The target is DNA-deoxyinosine glycosylase from Candidatus Fimimonas, possibly a single domain of it: MILQGFAPVFDENSRILVLGSFPSVKSRRTEFYYGNNRNRFWHVMQQAFGGSIRTKEDKISLCLANGIALWDIVQSCTAKGSLDSSLRNVSLVDLSLLNGCPLQKILCNGALAYKLVVKAYGGSLPVFKMPSTSPANVRFDGQVWIRALTGKE

The starting design is a 68-residue minibinder: MIRRILVREAIRRLRRTGRRLVDFTIKRGDKTYTVYARVRPNGRLRLYVYILDKRNPQYTLEIIDVKI

This is the structural model for those sequences.
Amino acid sequence: MILQGFAPVFDENSRILVLGSFPSVKSRRTEFYYGNNRNRFWHVMQQAFGGSIRTKEDKISLCLANGIALWDIVQSCTAKGSLDSSLRNVSLVDLSLLNGCPLQKILCNGALAYKLVVKAYGGSLPVFKMPSTSPANVRFDGQVWIRALTGKE
Amino acid sequence: MIRRILVREAIRRLRRTGRRLVDFTIKRGDKTYTVYARVRPNGRLRLYVYILDKRNPQYTLEIIDVKI
């Protein structure tokens, strides 16, 4: 079964690109980034910038107002069964779509995203490996994300 | 034609919800249109249209600016 990643979220003011690997099963069910209630990404965004994270529109508005772009590095893949851990036939996104954005850095959400981005990205922006916001990361430290998102790094 | 459909739907959702940003997805033929539409500070409507074509599955972006 061929799976497709989400459309990116960005505009002409985007300064920081957050890249995951591919949407989780729960995110695909809710049809937006980091849709699992236990995923810490949106709580970190709210801590960093304030504002509402109640709806999809609130989340998009929060990203755009604060210069944060969202995407995943995997454009499409096939999966065996329902497990996300075995992505196959991976096709990566074309990051040149964001060439018009004043991006300053790339934050990779988790090790798989970082690995794929380092392999695929040939540009000059600094690329950071961020602690995964997944609930599976029991040692999550949200301050690493907050510092990176607010520009203190 | 698709441009007119997307703009009409964006305006309808903005009026119905009273929000300054709406989003939606429309599928037509082999293409999926993911739209974020917002009212800018100058009062104009801007649509960011992300287009995925099943035959060449990479997103492209079309920006539509509309006077309302």

The site combines the target's Q4 to E12 segment, a helix bearing K56, E57, I60 and L64, and neighbours including F32, W71, Q75 and L97. The binder covers it with four strands and their loops, setting tyrosines along the segment and arginines against the target's acidic D11 and E12. All structures and outcomes here come from computation, not experiment. Each mutant is compared with the parent sequence, the best design so far.

The T32R mutant, set against the parent sequence, is predicted to be a roughly equivalent binder. On the binder's second strand, T32 makes no lasting contact, and the longer arginine only grazes target Q4. The edit is not kept.

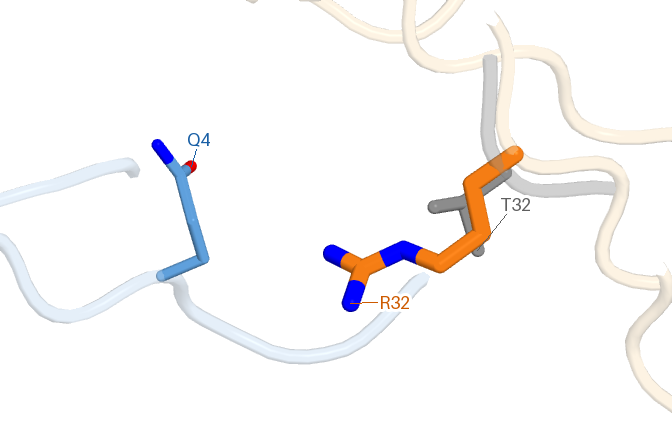
T32R beside target Q4, with the old side chain gray, the new one orange and target residues blue. The close-ups each come from a single predicted structure, whose polar contacts are dashed; the text follows the consensus of the predictions, so the two can differ.

In modelled binding, the L21Y mutant is impaired. The binder's loop leucine rests on target E57 and I60, whereas tyrosine lies against E57 and S61. Losing the hydrophobic partner I60 probably outweighs a new hydrogen bond from binder Y36 to the target's P8 backbone.

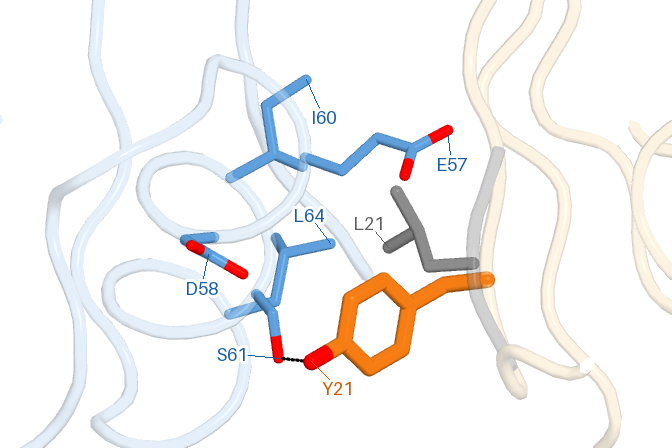
L21Y with target E57, I60 and S61.

For R19M/D23E/Q58L, predicted affinity is far lower than the parent's. Methionine gives up R19's salt bridge to target D58, and leucine gives up Q58's hydrogen bond to the target's L92 backbone. Since E23 preserves the salt bridge to target K56, those two losses are the likelier causes.

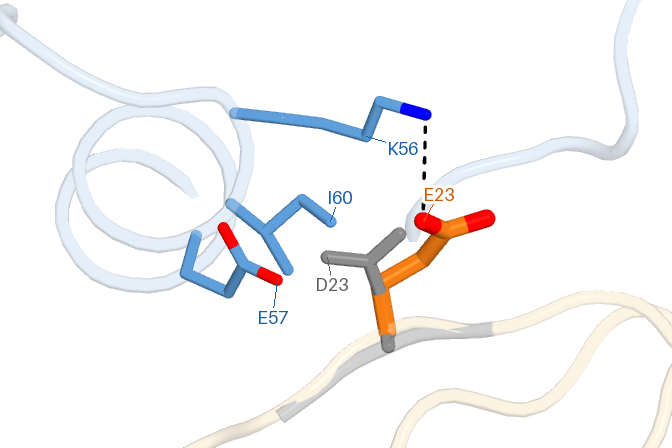
D23E with target K56, E57 and I60.

The D23Y/N42D/Y59W mutant is predicted to be a stronger binder and becomes the parent sequence. On the first strand, D23 pairs with target K56 but sits near the like-charged E57. Tyrosine trades the salt bridge for relief from that repulsion and packs against target F32, K56, E57 and I60. On the fourth strand, W59 hydrogen-bonds to the target backbone at F6, where Y59 uses G5 and A7. Binder Y36 also gains contacts with target L64 and the F10 backbone. D42 makes no stable contact, so the aromatic edits probably matter most, though their shares are unknown.

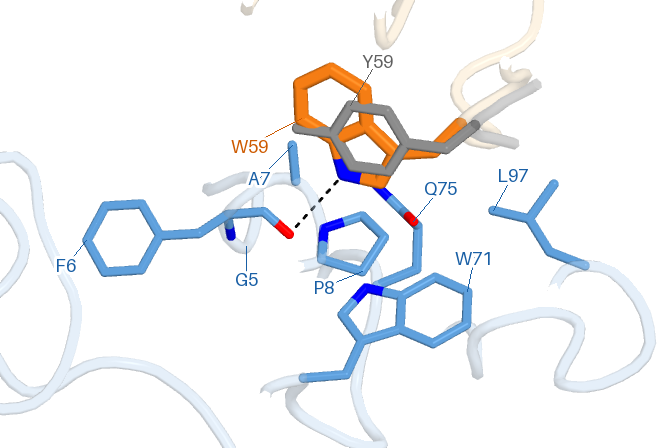
Y59W with target G5, F6, A7, P8 and W71.

Binding by the Y23Q mutant is computed to be severely impaired. No reliable bound arrangement emerges, so its contacts cannot be read. This single edit suggests that a flexible amide cannot replace the ring lying between target F32 and the helix.

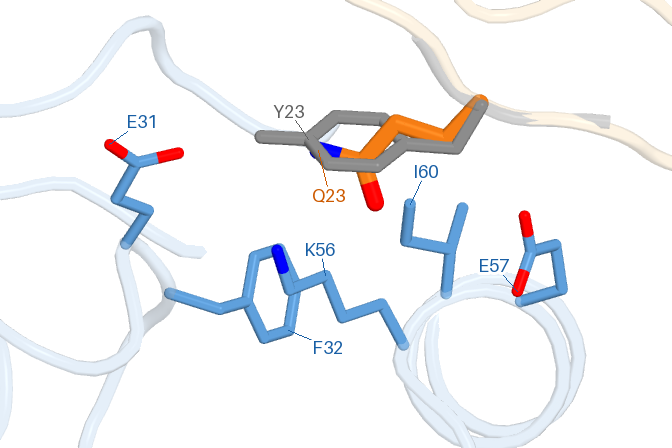
Y23Q laid onto the parent's pose, with target F32, K56, E57 and I60.

For Y36D/R38K/L52I, expected affinity is lower. Binder Y36 hydrogen-bonds to the target's F10 backbone and covers I60 and L64, but aspartate hardly reaches them and brings a charge to a nonpolar patch. K38 retains the salt bridge to target D11, while I52 only brushes target Q4. Binder Y23 and W59 also lose hydrogen bonds, so the damage may be spread out.

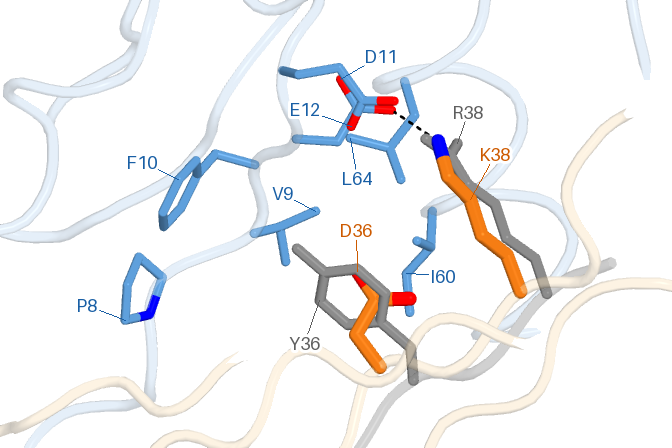
Y36D/R38K with target F10, D11, I60 and L64.

Set against the parent sequence, the Q58K mutant is a stronger predicted binder, and the edit is carried forward. This loop position exchanges a hydrogen bond to the target's L92 backbone for packing and a salt bridge with D94. The charge pairing plausibly explains the gain, even though binder W59 loses contact with target P8.

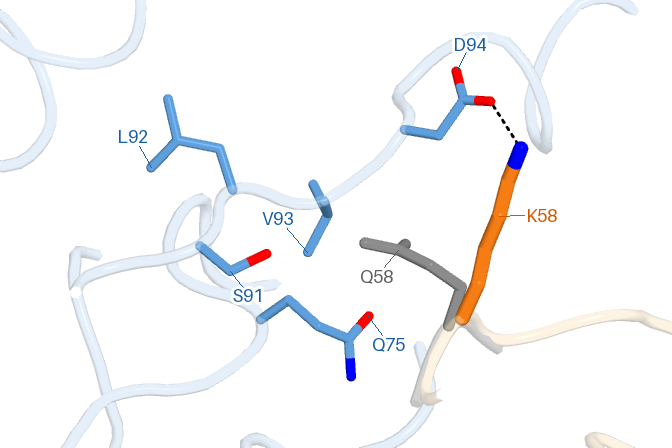
Q58K with target L92 and D94.

Modelled binding of Y23P/T34Q/T60S is greatly impaired, and the mutant cannot be placed on the target with confidence. Proline removes the Y23 ring and lacks the backbone NH used in strand pairing, making it the natural suspect. The edits at T34, which rests on target A7, and T60, which skims target L97, may also contribute.

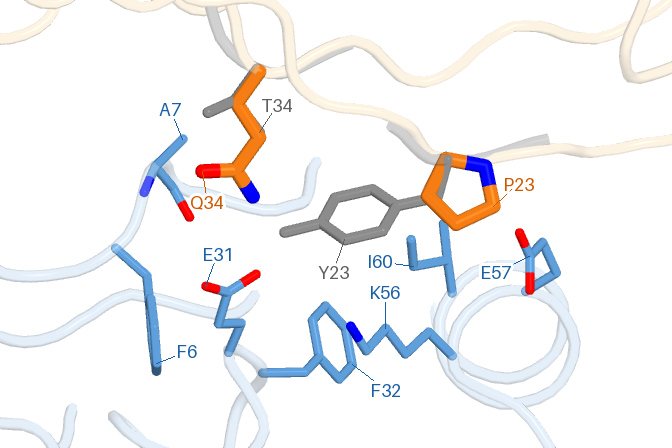
Y23P/T34Q laid onto the parent's pose, with target A7, F32, K56 and I60.

For L21Q/W59I/L61V, predicted affinity is far lower, again without a trustworthy complex. In the parent, L21 meets target E57 and I60, W59 meets target F6, A7 and W71, and L61 meets target F10. Making the first polar and shrinking the others presumably removes too much hydrophobic surface at once.

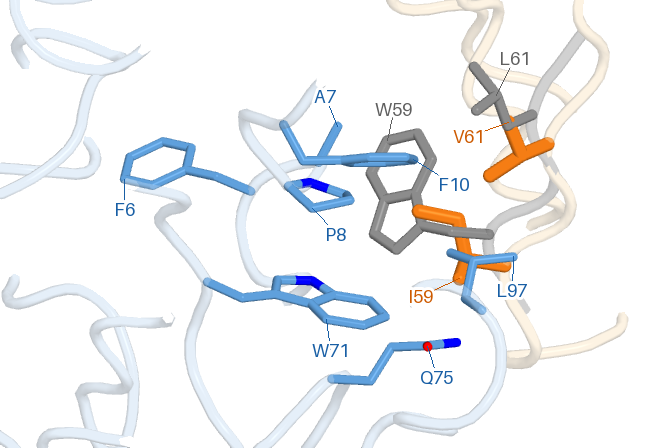
W59I/L61V with target F6, A7, F10 and W71.

The I11K/L52S/K58E mutant is computed to be a much weaker binder. Reversing the charge at binder position 58 breaks the salt bridge with target D94, and the glutamate lies against target Q75 instead. S52 replaces packing on target Q4 with a hydrogen bond. Position 11, in the binder's helix, stays outside the interface, so any effect there would be indirect.

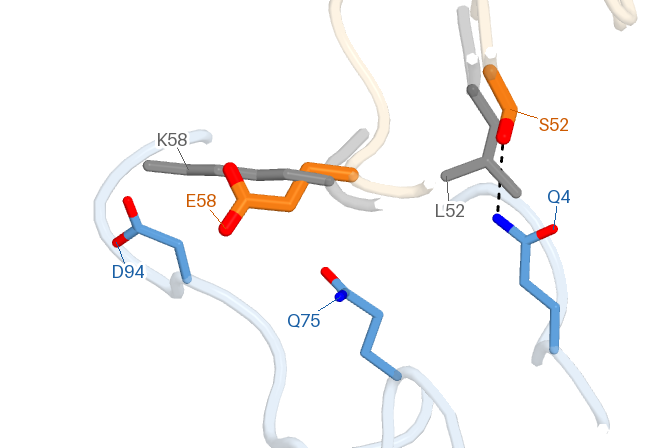
K58E/L52S with target Q4, Q75 and D94.

Predicted binding of V22R/T34I/R38K is badly impaired. R22 gains a salt bridge to target E57, and K38 pairs with target E12 as well as D11. However, I34 scarcely reaches target A7, and binder R19 and Y23 lose their packing on target E57 and F32, respectively. Exposed salt bridges may repay lost packing poorly, though the contacts do not fully explain so large a drop.

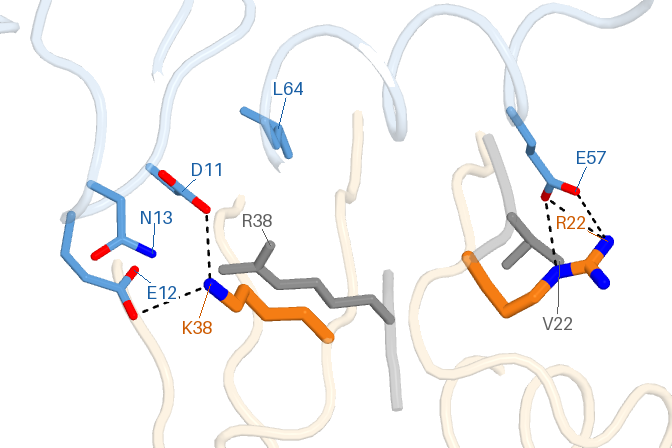
R38K/V22R with target D11, E12 and E57.

For V22H/L52A/W59F, computed affinity is far below the parent's. H22, like valine, only grazes target E57. Alanine lets go of target Q4, and F59, although it touches target P8 and Q75, loses W71 and has no side-chain donor for the F6 backbone. Binder Y36 also shifts from target F10 and L64 toward P8. No single loss can be assigned the blame.

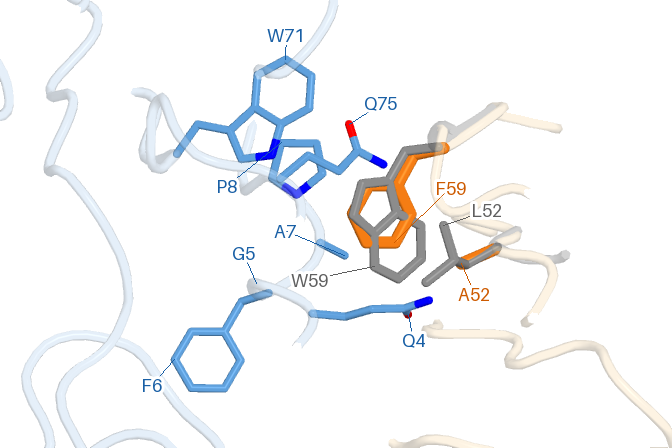
W59F/L52A with target Q4, F6, P8 and W71.

The Y23Q mutant, now made in the parent carrying K58, is predicted to be a much weaker binder. This time the contacts are readable: glutamine hydrogen-bonds to target K56 and keeps I60, but no longer packs against F32 or E57. Binder Y36 again leaves target F10 and L64. An added hydrogen bond apparently cannot substitute for the ring's broad face.

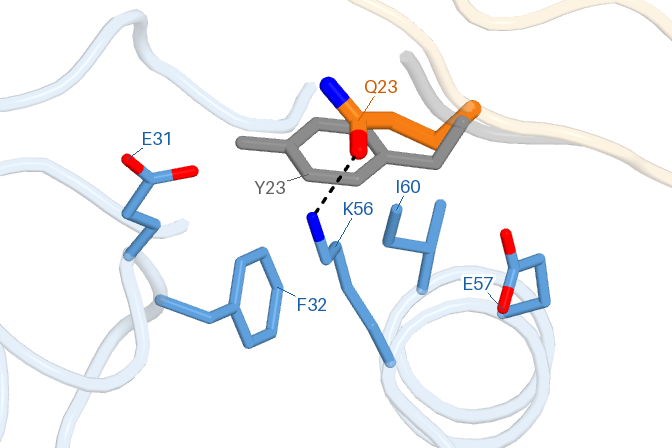
Y23Q with target F32, K56, E57 and I60.

In modelled binding, L21V/Y48F/W59Y is strongly impaired. Each edit looks conservative, yet each removes something. Valine keeps target I60 but loses E57, and F48 lacks the hydroxyl that bonds to target E12. Y59 recovers its original hydrogen bonds to the target's G5 and A7 backbone but gives up W71. The losses may add up.

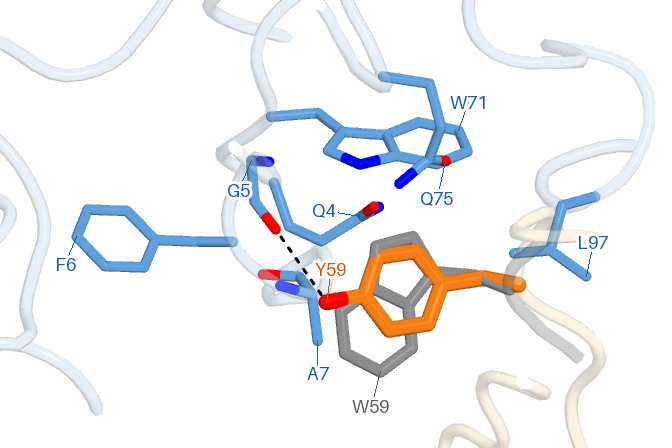
W59Y with target G5, F6, A7 and W71.

For R20K/Y50A/L52W, predicted affinity is higher, and this mutant becomes the parent sequence. On the third strand, L52 touches only target Q4, whereas tryptophan hydrogen-bonds to Q4 and also extends over Q75 and S76. Its neighbour A50 keeps target A7 but surrenders P8 and F10. Other binder residues compensate, with Y48 reaching target F10 and L61 reaching target P8 and L97. Position 20 makes no lasting contact before or after. The small alanine may make room for the tryptophan, but neither edit is tested alone.

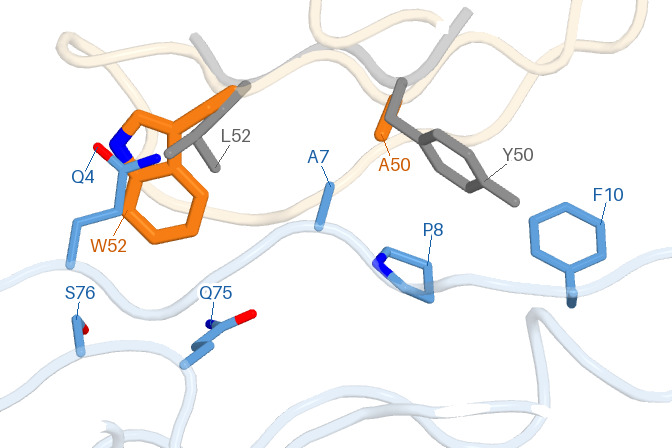
L52W/Y50A with target Q4, A7, Q75 and S76.

The A50Y/W52L/W59Y mutant, set against the parent sequence, is expected to be a weaker binder. Restoring these starting residues returns Y50 to target P8 and F10, and binder K58 regains a salt bridge to target D94 that the parent lacks. However, L52 loses target Q75 and S76, and Y59 loses target Q4 and W71. The two tryptophans' contacts seem to be worth more than those recovered.

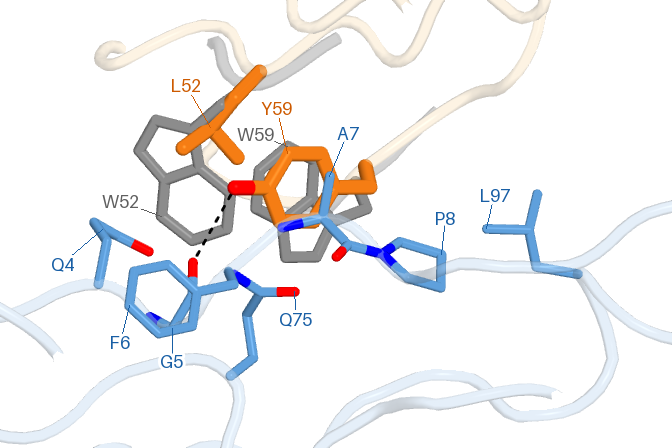
W59Y/W52L with target Q4, F6, A7 and Q75.

The best design overall carries R20K/D23Y/N42D/Y50A/L52W/Q58K/Y59W, has a confidently modelled interface, and is predicted to bind far better than the start: MIRRILVREAIRRLRRTGRKLVYFTIKRGDKTYTVYARVRPDGRLRLYVAIWDKRNPKWTLEIIDVKI

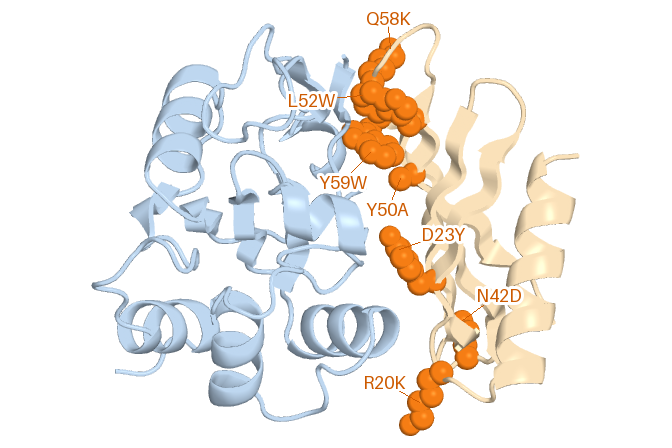
The final complex, with the target pale blue, the binder pale orange and side chains that differ from the start as orange spheres.

Against this target, the predictions favor broad aromatic packing bordered by complementary charges. The clearest preference is tyrosine at binder position 23, spanning target F32 and the K56 to I60 stretch of helix. Beside it, leucine suits binder position 21 better than tyrosine does. Combined edits also support binder Y36 over target I60 and L64, binder W59 against target F6, A7 and W71, and binder W52, paired with a small residue at 50, across target Q4, Q75 and S76. Binder Y48 and L61 cover target F10, while binder R38 and R46 pair with target D11 and E12. Lysine is favored at binder position 58, although its salt bridge does not persist in the final model. The predictions disfavor glutamine at 23 and, less separably, proline there, acidic residues at 36 or 58, smaller side chains at 59, and new polar contacts gained at the expense of broad packing.